Mutations in a nanobody designed against a Timema galactose-binding domain protein

The target was a beta-galactosidase galactose-binding domain-containing protein from Timema, possibly a single domain of it, with the sequence: MYRVTVDVSSPHDTFLDMSSWGKGNVFVNGFNVGRYFPAAGPAKTLYIPAPLLNAGTNEILVFELFTPASQLVFRETPILG

The starting binder was a nanobody (VHH) of 126 residues: QVQLVESGGGLVQAGGSLRLSCAVSGRTFSTYGMGWFRQAPGKEREFVAGISRNGRMTYVADSAKGRFTISRDNAKNSVYLQMDSLKPEDTALYYCAAVDSSEYVLAFSESLFDYWGQGTQVTVSS

Predicted complex (target, then binder):
């Protein structure tokens, strides 16, 4: 389990770039935002709608089954392909 | 080319505060995500704090969480690191870095950063 805390001044829709991760699930502030498996599909990001984010501190939990990455990257757009 | 110049380092007693500044030359500062890294003697350079290009998301490494705050002023082409409650273990050369990607909101791996400053020394005495 990997825990990251990020501060967001004004919540907005964003995407977690999981392209460097193996396979697992991500939780944002306790809500399961989905399963990632970038090697298997065209989608390499997980969508985080603005209502799941707090203004201020947010907790991201990554439950990785294979090989964890050394970084967590947020993007303004999804990665498809 | 993009140049980054850090300032504000110095000698401070434990428990004290410093504010580091990084002035960024160039016309597209607002398209850069920015980060602070540090390197203590004999150690690898480590991520300290990062801020998205629009300033809406920040991340501070666990070792500095609650004590350091990153901010930016796009009108002044500058990024800042406010360092409070300093400890001797914070002693290091602090680097400002930039990533030129409109798609990266927040990154903390040094391999993603394209441009680096020369560093400013912070020394915290007990």
């Amino acid at each position: 389990m990997y825990r990251v805390t990020v501060d967001v001044s004004s919540p907005h829709d964003t995407f977690l770039d999981m392209s460097s991760w193996g396979k697992g699930n991500v939780f944002v502030n306790g809500f399961n935002v989905g399963r990632y498996f970038p090697a298997a599909g065209p989608a390499k990001t997980l969508y985080i709608p603005a209502p799941l984010l707090n203004a201020g501190t947010n907790e991201i939990l990554v439950f990785e089954l294979f090989t964890p990455a050394s970084q967590l990257v947020f993007r303004e757009t999804p990665i498809l392909g | 080319q993009v140049q980054l110049v850090e300032s504000g380092g110095g000698l401070v007693q434990a428990g004290g505060s410093l504010r580091l500044s990084c002035a960024v030359s160039g016309r597209t500062f607002s398209t850069y995500g920015m980060g602070w890294f540090r390197q203590a003697p004999g150690k690898e350079r480590e991520f300290v704090a990062g801020i998205s290009r629009n300033g809406r998301m920040t991340y501070v490494a666990d070792s500095a969480k609650g004590r350091f705050t990153i901010s930016r002023d796009n009108a002044k082409n500058s990024v800042y690191l406010q360092m409070d409650s300093l400890k001797p273990e914070d002693t290091a050369l602090y680097y400002c870095a930039a990533v030129d990607s409109s798609e990266y909101v927040l990154a903390f791996s040094e391999s993603l950063f394209d441009y680096w400053g020369q560093g400013t020394q912070v020394t915290v005495s007990s």

The site spanned two stretches of the target. One ran along a strand containing V4 to V8 into a loop bearing S9, S10 and H12, and the other ran from the loop residue S70 along a strand from Q71 to R75. In the starting model, the binder's CDR2 and framework residue K65 lay along the first stretch, with a backbone hydrogen bond between binder T58 and target D7, while CDR3 covered the second. Residues are numbered sequentially along each chain, not by an antibody scheme.

All structures were predicted, and the binding outcomes were computed from their interfaces rather than measured. In each round, a script introduced mutations into the working design, the best binder sequence up to that point.

In round 1, the CDR3 variant E103F, V105K was compared with the starting sequence, and its predicted binding was worse. Binder E103 had formed a salt bridge with target R75, and V105 had only grazed target F74. The variant could not be placed reliably on the target. Removing an acid and adding a base near R75 may have been electrostatically unfavorable, but the two changes were not separated, and neither was kept.

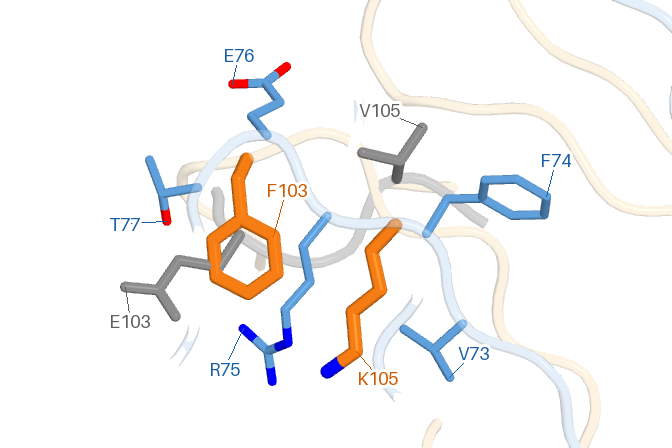
E103F and V105K, laid onto the earlier pose near target F74 and R75, with old side chains in gray, new ones in orange and target residues in blue. In every panel, a dashed line is a polar contact in that particular model; the discussion ignores those that don't recur across predictions.

With R56Y in CDR2 and F108Y and L112S in CDR3, the round 2 binder was predicted to rank alongside the working design. Y56 kept the backbone pairing with target S9 and packed against V8, but lost the arginine's hydrogen bonds to S10 and H12. Y108 exchanged packing on target S70, Q71 and L72 for a backbone hydrogen bond to S70, and S112 hydrogen-bonded to Q71, where leucine had packed. Gains and losses may have offset one another, and the starting sequence was retained.

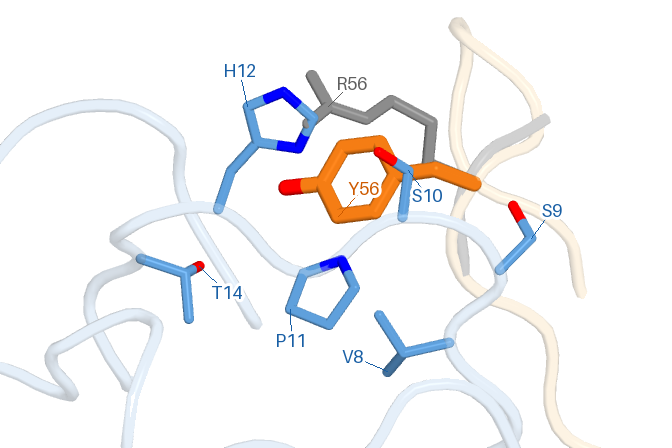
R56Y beside target V8, S9, S10 and H12.

The round 3 variant, with N54L and M57D in CDR2 and F108I in CDR3, was modelled to bind less tightly and was discarded. Binder N54 had made no consistent contact, whereas M57 had rested on target V8 and F74, and F108 on S70 through L72. No dependable pose emerged. Placing a charged aspartate against nonpolar side chains was a plausible cause, although the other two mutations could have contributed.

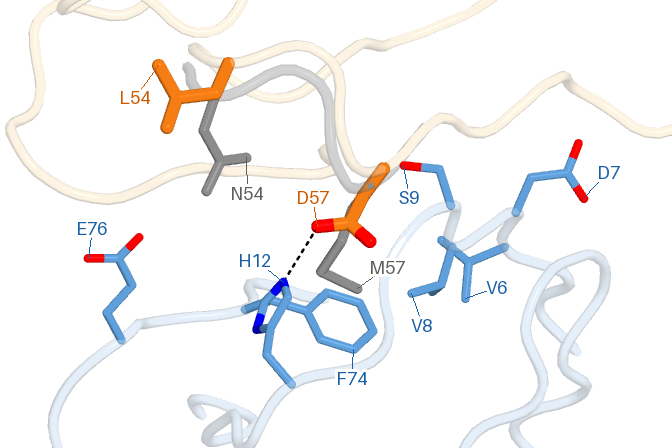
M57D and N54L with target V6, V8, H12 and F74.

Predicted affinity following Y104M and F108L, both in CDR3, turned out higher in round 4. Y104 had packed against target R75, while M104 formed a backbone hydrogen bond with F74. L108 gave up the phenylalanine's contacts with target Q71 and L72, but packed on Y2 and S70 and paired with the S70 backbone. Replacing two aromatic rings with more flexible side chains may have let CDR3 settle along the edge of the target strand. Both mutations entered the working design, with their separate contributions unresolved.

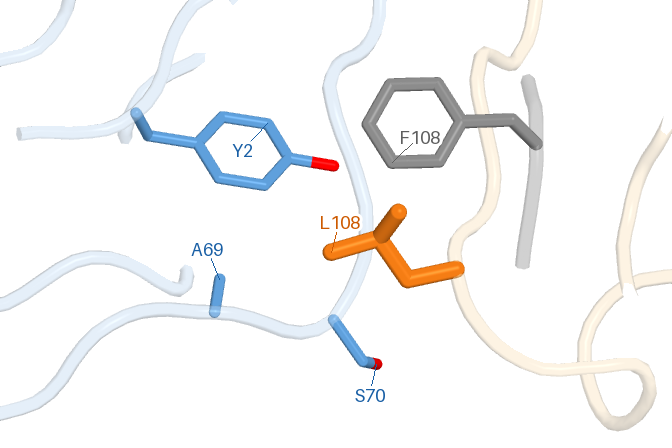
F108L near target Y2, A69 and S70, with the old binder laid onto the new pose.

On the round 5 prediction, Y59W in CDR2 with E103D and S109N in CDR3 would weaken binding, and the set was not adopted. W59 lay against target V4 as the tyrosine had, and N109, like the serine, only brushed S70. D103 kept the glutamate's packing on target R75 and added a salt bridge to it. The contacts did not explain the decline, but they showed that gaining a salt bridge did not guarantee a better prediction.

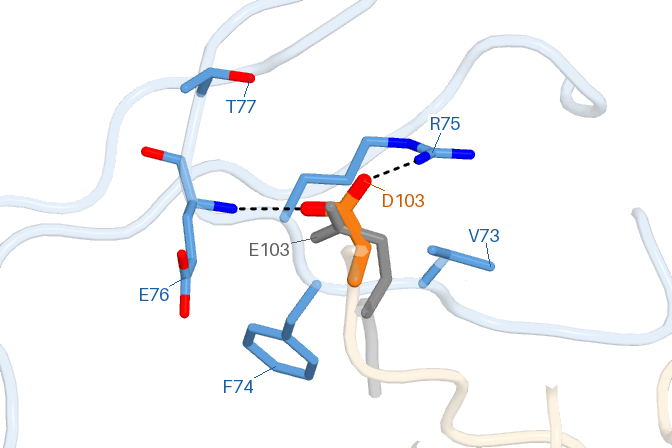
E103D beside target F74, R75 and E76.

In round 6, the CDR2 mutation M57V was classed as lowering predicted affinity. Methionine had packed against target V8 and F74, bridging the two stretches of the site, and the valine variant had no well-defined pose. Valine is also nonpolar but is shorter and branches next to the backbone, so reach and shape appeared to matter as well as hydrophobicity. That reading also fitted the earlier loss with the set containing M57D. M57 stayed.

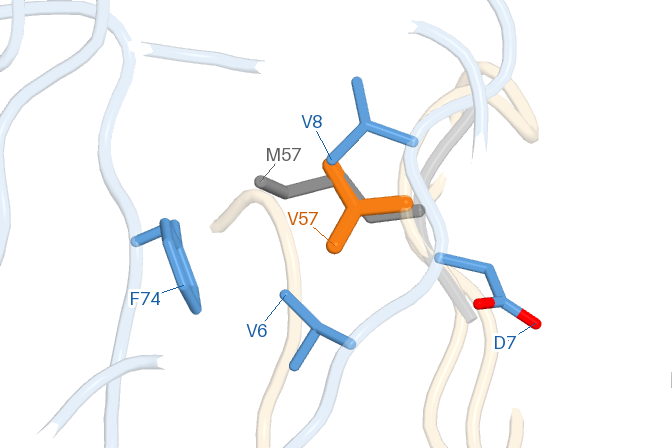
M57V with target V6, D7, V8 and F74.

Round 7 compared A107N, in CDR3, with the working design, and predicted binding was equivalent. Alanine had lain at the fringe of target S70 and Q71, and the larger asparagine packed against Q71. The added contact brought no evident benefit, and the alanine was kept.

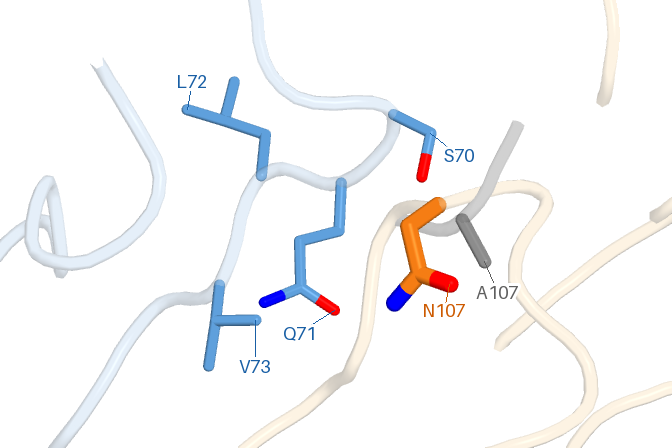
A107N beside target S70, Q71, L72 and V73.

With G55H in CDR2, the round 8 binder likely ranked level with the working design. Both glycine and histidine made only marginal contact with target S9. The position seemed to have room for a ring but little for it to interact with, and the mutation was not carried forward.

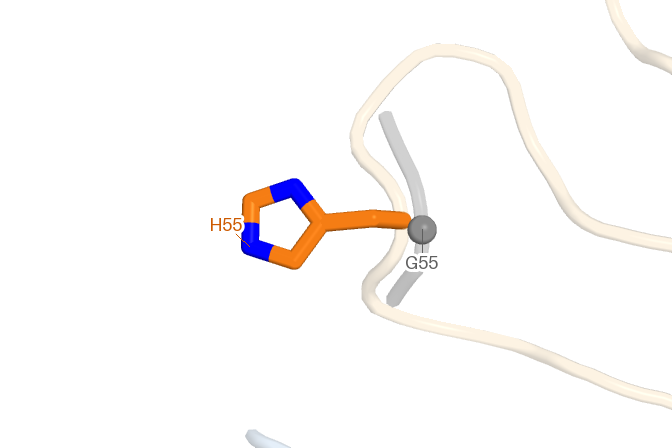
G55H, with no target residue close enough to be drawn.

The round 9 variant, combining R56K in CDR2 with L106N in CDR3, was predicted to bind far less tightly and was rejected. R56 had paired with the backbone of target S9 and packed on H12. L106 had packed among target V6, L72 and F74 while pairing with the L72 backbone. The variant's position on the target was uncertain. Lysine preserved the charge at 56, whereas asparagine put a polar amide into a hydrophobic patch, making L106N the likelier cause, though it was not tested alone.

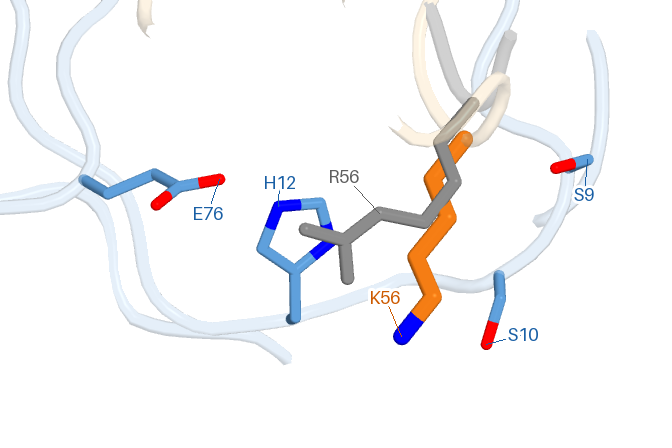
R56K near target S9, S10, H12 and E76.

Computed affinity following L106R alone was lower in round 10. In place of leucine's packing on target V6, L72 and F74 and its backbone bond to L72, there was no reliable pose. Burying a charged group among these side chains would be costly. Together with the previous round, this suggested that binder position 106 needed a nonpolar residue, and leucine remained.

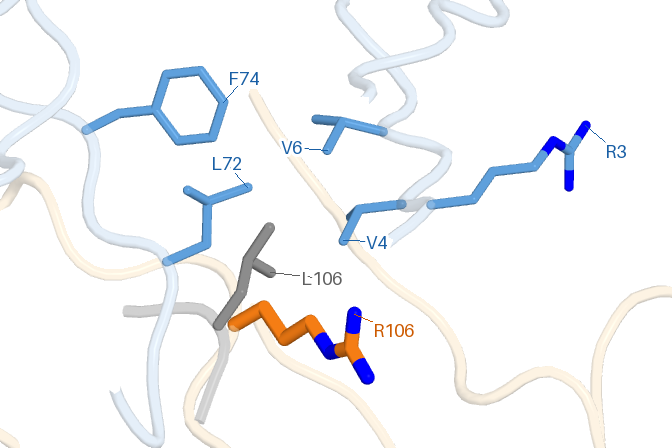
L106R among target V4, V6, L72 and F74.

On the round 11 prediction, R56Y in CDR2 with S101G and S102P in CDR3 would strengthen binding. Y56 kept the backbone pairing with target S9 and the packing on H12, and added another hydrogen bond to S9 and packing on S10. Neither serine had engaged the target consistently, whereas G101 now approached R75 and P102 packed on V73. Glycine allows unusual backbone angles and proline restricts them, so the pair may have shaped a turn that suited this strand. No mutation was isolated, and all three joined the working design.

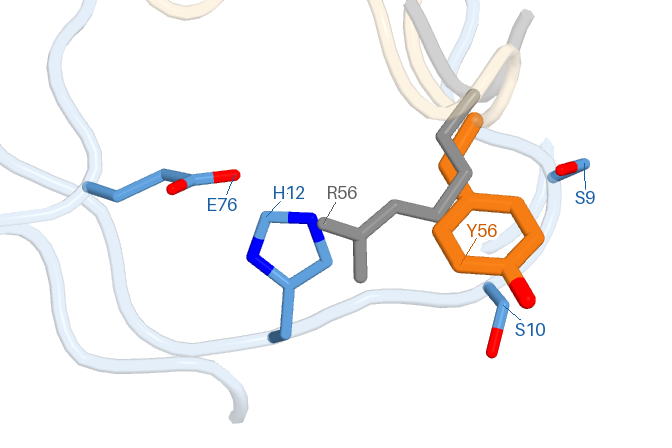
R56Y beside target S9, S10, H12 and E76.

In round 12, the CDR3 combination P102G, M104Y and A107N was classed as sharply lowering predicted affinity, and it was dropped. G102 lost the proline's packing on target V73. Y104 reproduced the methionine's backbone bond and packing with F74, and N107 packed on Q71, as it had when tested alone with little effect. Loss of the proline's contact and rigidity was therefore a reasonable explanation, although a cost from the tyrosine could not be excluded.

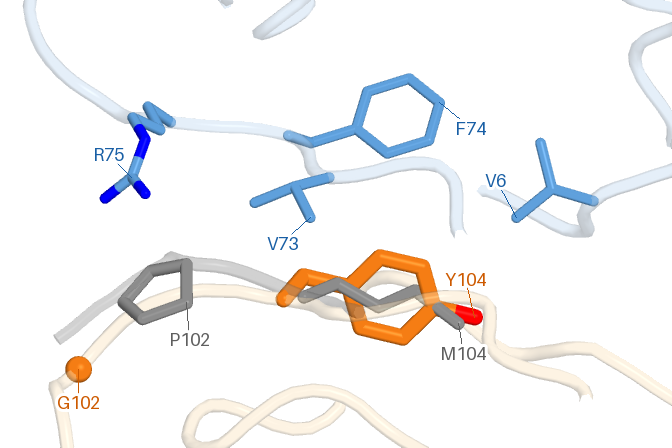
M104Y and P102G with target V6, V73, F74 and R75.

Round 13 set A107P against the working design, and its predicted binding was better. Proline, like alanine, only skimmed target S70 and Q71, and the changes lay elsewhere. Binder G55 gained a hydrogen bond to target S9, Y59 packed on T5 and V105 on Q71, while L106 lost packing on L72 and F74, and L112 on Q71. Since the added contact from asparagine had not helped, proline may have acted by restraining CDR3 between L106 and L108, both of which had paired with the target backbone. It was carried forward.

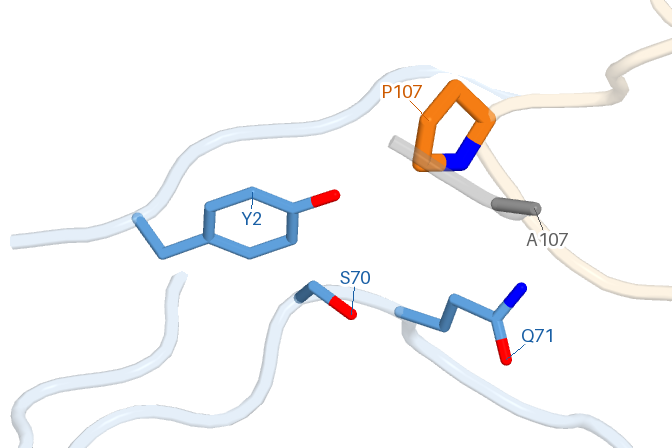
A107P near target Y2, S70 and Q71.

With Y56E in CDR2 and E103Q and V105I in CDR3, the round 14 binder was predicted to rank far below the working design. E56 retained the backbone pairing with target S9 and packing on S10, and hydrogen-bonded to H12 instead of packing on it. Q103 kept the glutamate's contacts with target T14, F74, R75 and E76 but lost both its hydrogen bond and its packing with H12. I105 covered Q71 and V73 as valine had. Elsewhere, binder G55 lost its bond to S9, while L106 and P107 gained packing. Disturbance around target H12, or an acid at 56 not far from target E76, may have mattered, but the contacts did not clearly account for so large a drop. None of the three was kept.

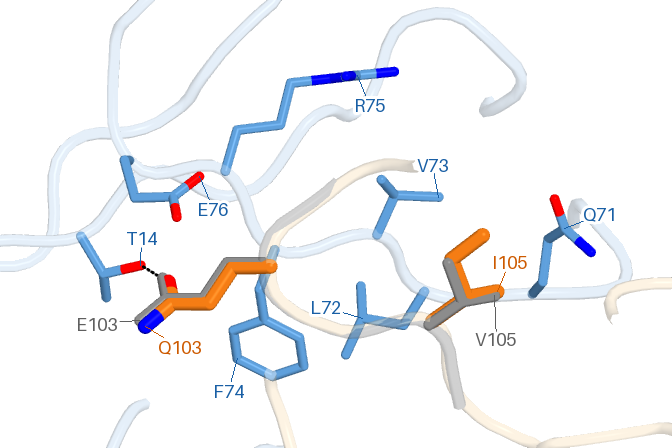
E103Q and V105I along target Q71 to E76, with T14.

The round 15 variant, L106M, was expected to bind about as tightly as the working design. Methionine preserved the backbone bond to target L72 and the packing on V4 but lost contact with V6, and small gains and losses appeared elsewhere. Its tolerance, unlike that of arginine, supported the inferred need for a nonpolar side chain here. Leucine was retained.

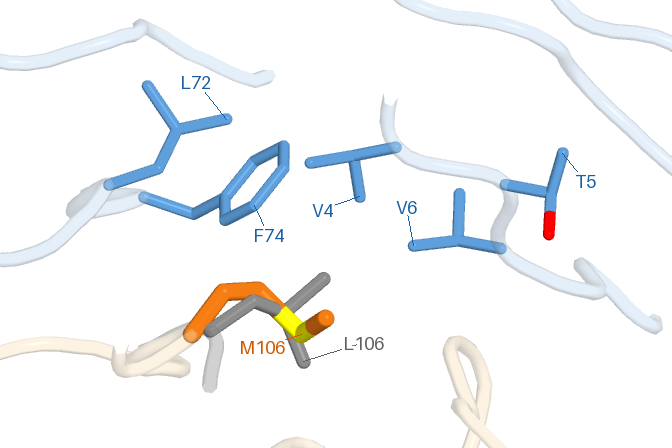
L106M among target V4, V6, L72 and F74.

Predicted affinity following Y56N was higher in round 16. Tyrosine had paired with the backbone of target S9 and packed on S10 and H12. Asparagine kept the pairing and the S10 packing, and added hydrogen bonds to S9, H12 and the S10 backbone. Its short amide, able both to donate and to accept hydrogen bonds, appeared well matched to this polar loop. Among other shifts, binder L106 regained target F74 and L108 regained Y2, while G55, Y59 and P102 each lost a contact and E103 came close to the like-charged target E76. N56 entered the working design.

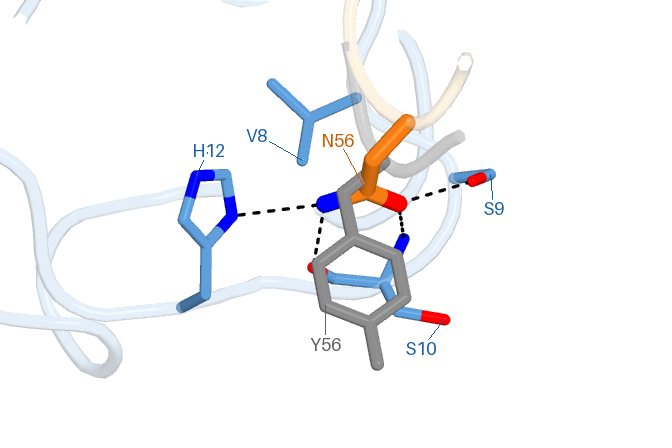
Y56N beside target V8, S9, S10 and H12.

On the round 17 prediction, N56R with the CDR3 mutation F113Y would make no appreciable difference to binding. R56 kept the backbone hydrogen bonds with target S9 but lost the asparagine's other contacts with S9, S10 and H12, while binder M57 gained packing on V8. Neither residue at 113 engaged the target steadily. The result suggested that asparagine's side-chain bonds were not indispensable, and the working design was left unchanged.

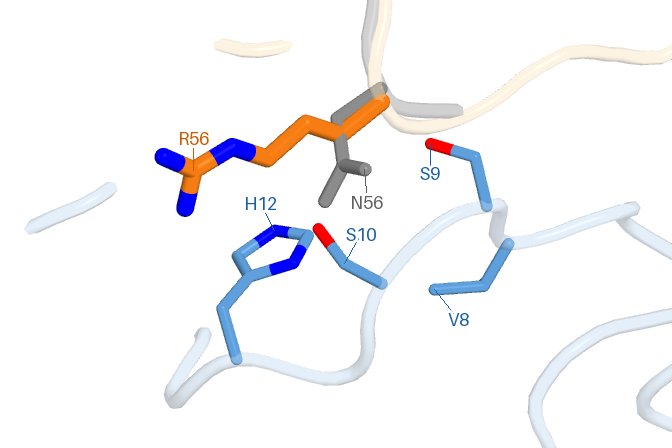
N56R beside target V8, S9, S10 and H12.

The best design overall was that of round 16, carrying R56N, S101G, S102P, Y104M, A107P and F108L. It had a confidently modelled interface and was predicted to bind far better than the starting nanobody. Its sequence was: QVQLVESGGGLVQAGGSLRLSCAVSGRTFSTYGMGWFRQAPGKEREFVAGISRNGNMTYVADSAKGRFTISRDNAKNSVYLQMDSLKPEDTALYYCAAVDGPEMVLPLSESLFDYWGQGTQVTVSS

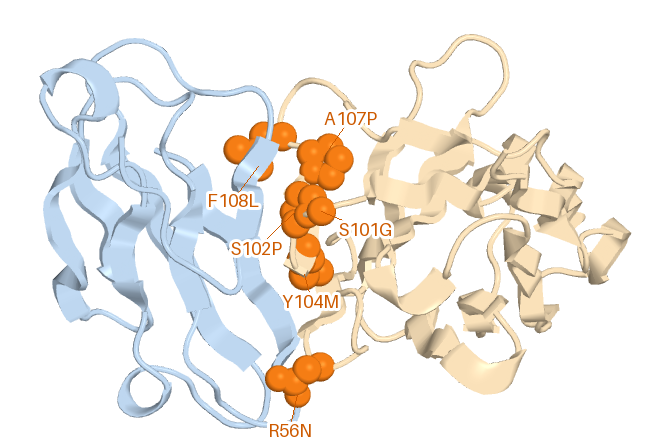
The final complex, with the target in pale blue, the binder in pale orange and the side chains that differ from the start as orange spheres.

Overall, the predictions favored a binder that paired its backbone with both stretches of the site. Binder N56 and T58 bonded to target S9 and D7, while E103 and M104 bonded to F74, L106 to L72, and L108 and S109 to S70. Nonpolar side chains accompanied this pairing, with M57 on target V6, H12 and F74, leucine or methionine at 106 toward V4, and L108 against Y2 and W21. Proline was favored at binder position 107 and, on less direct evidence, at 102 against target V73. Polar contacts completed the interface, with binder K65 reaching target T5, R53 forming a salt bridge with E76, and E103 bonding to H12 and T14. At binder position 56, asparagine was preferred to tyrosine, and arginine appeared comparable to asparagine.

The predictions disfavored shortening binder M57 and placing a charged, or probably any strongly polar, side chain at 106. Every variant that replaced E103 or P102 also ranked lower, although always alongside other mutations. Histidine at 55 and asparagine at 107 offered no predicted gain, and added contacts alone were a poor guide to the outcome.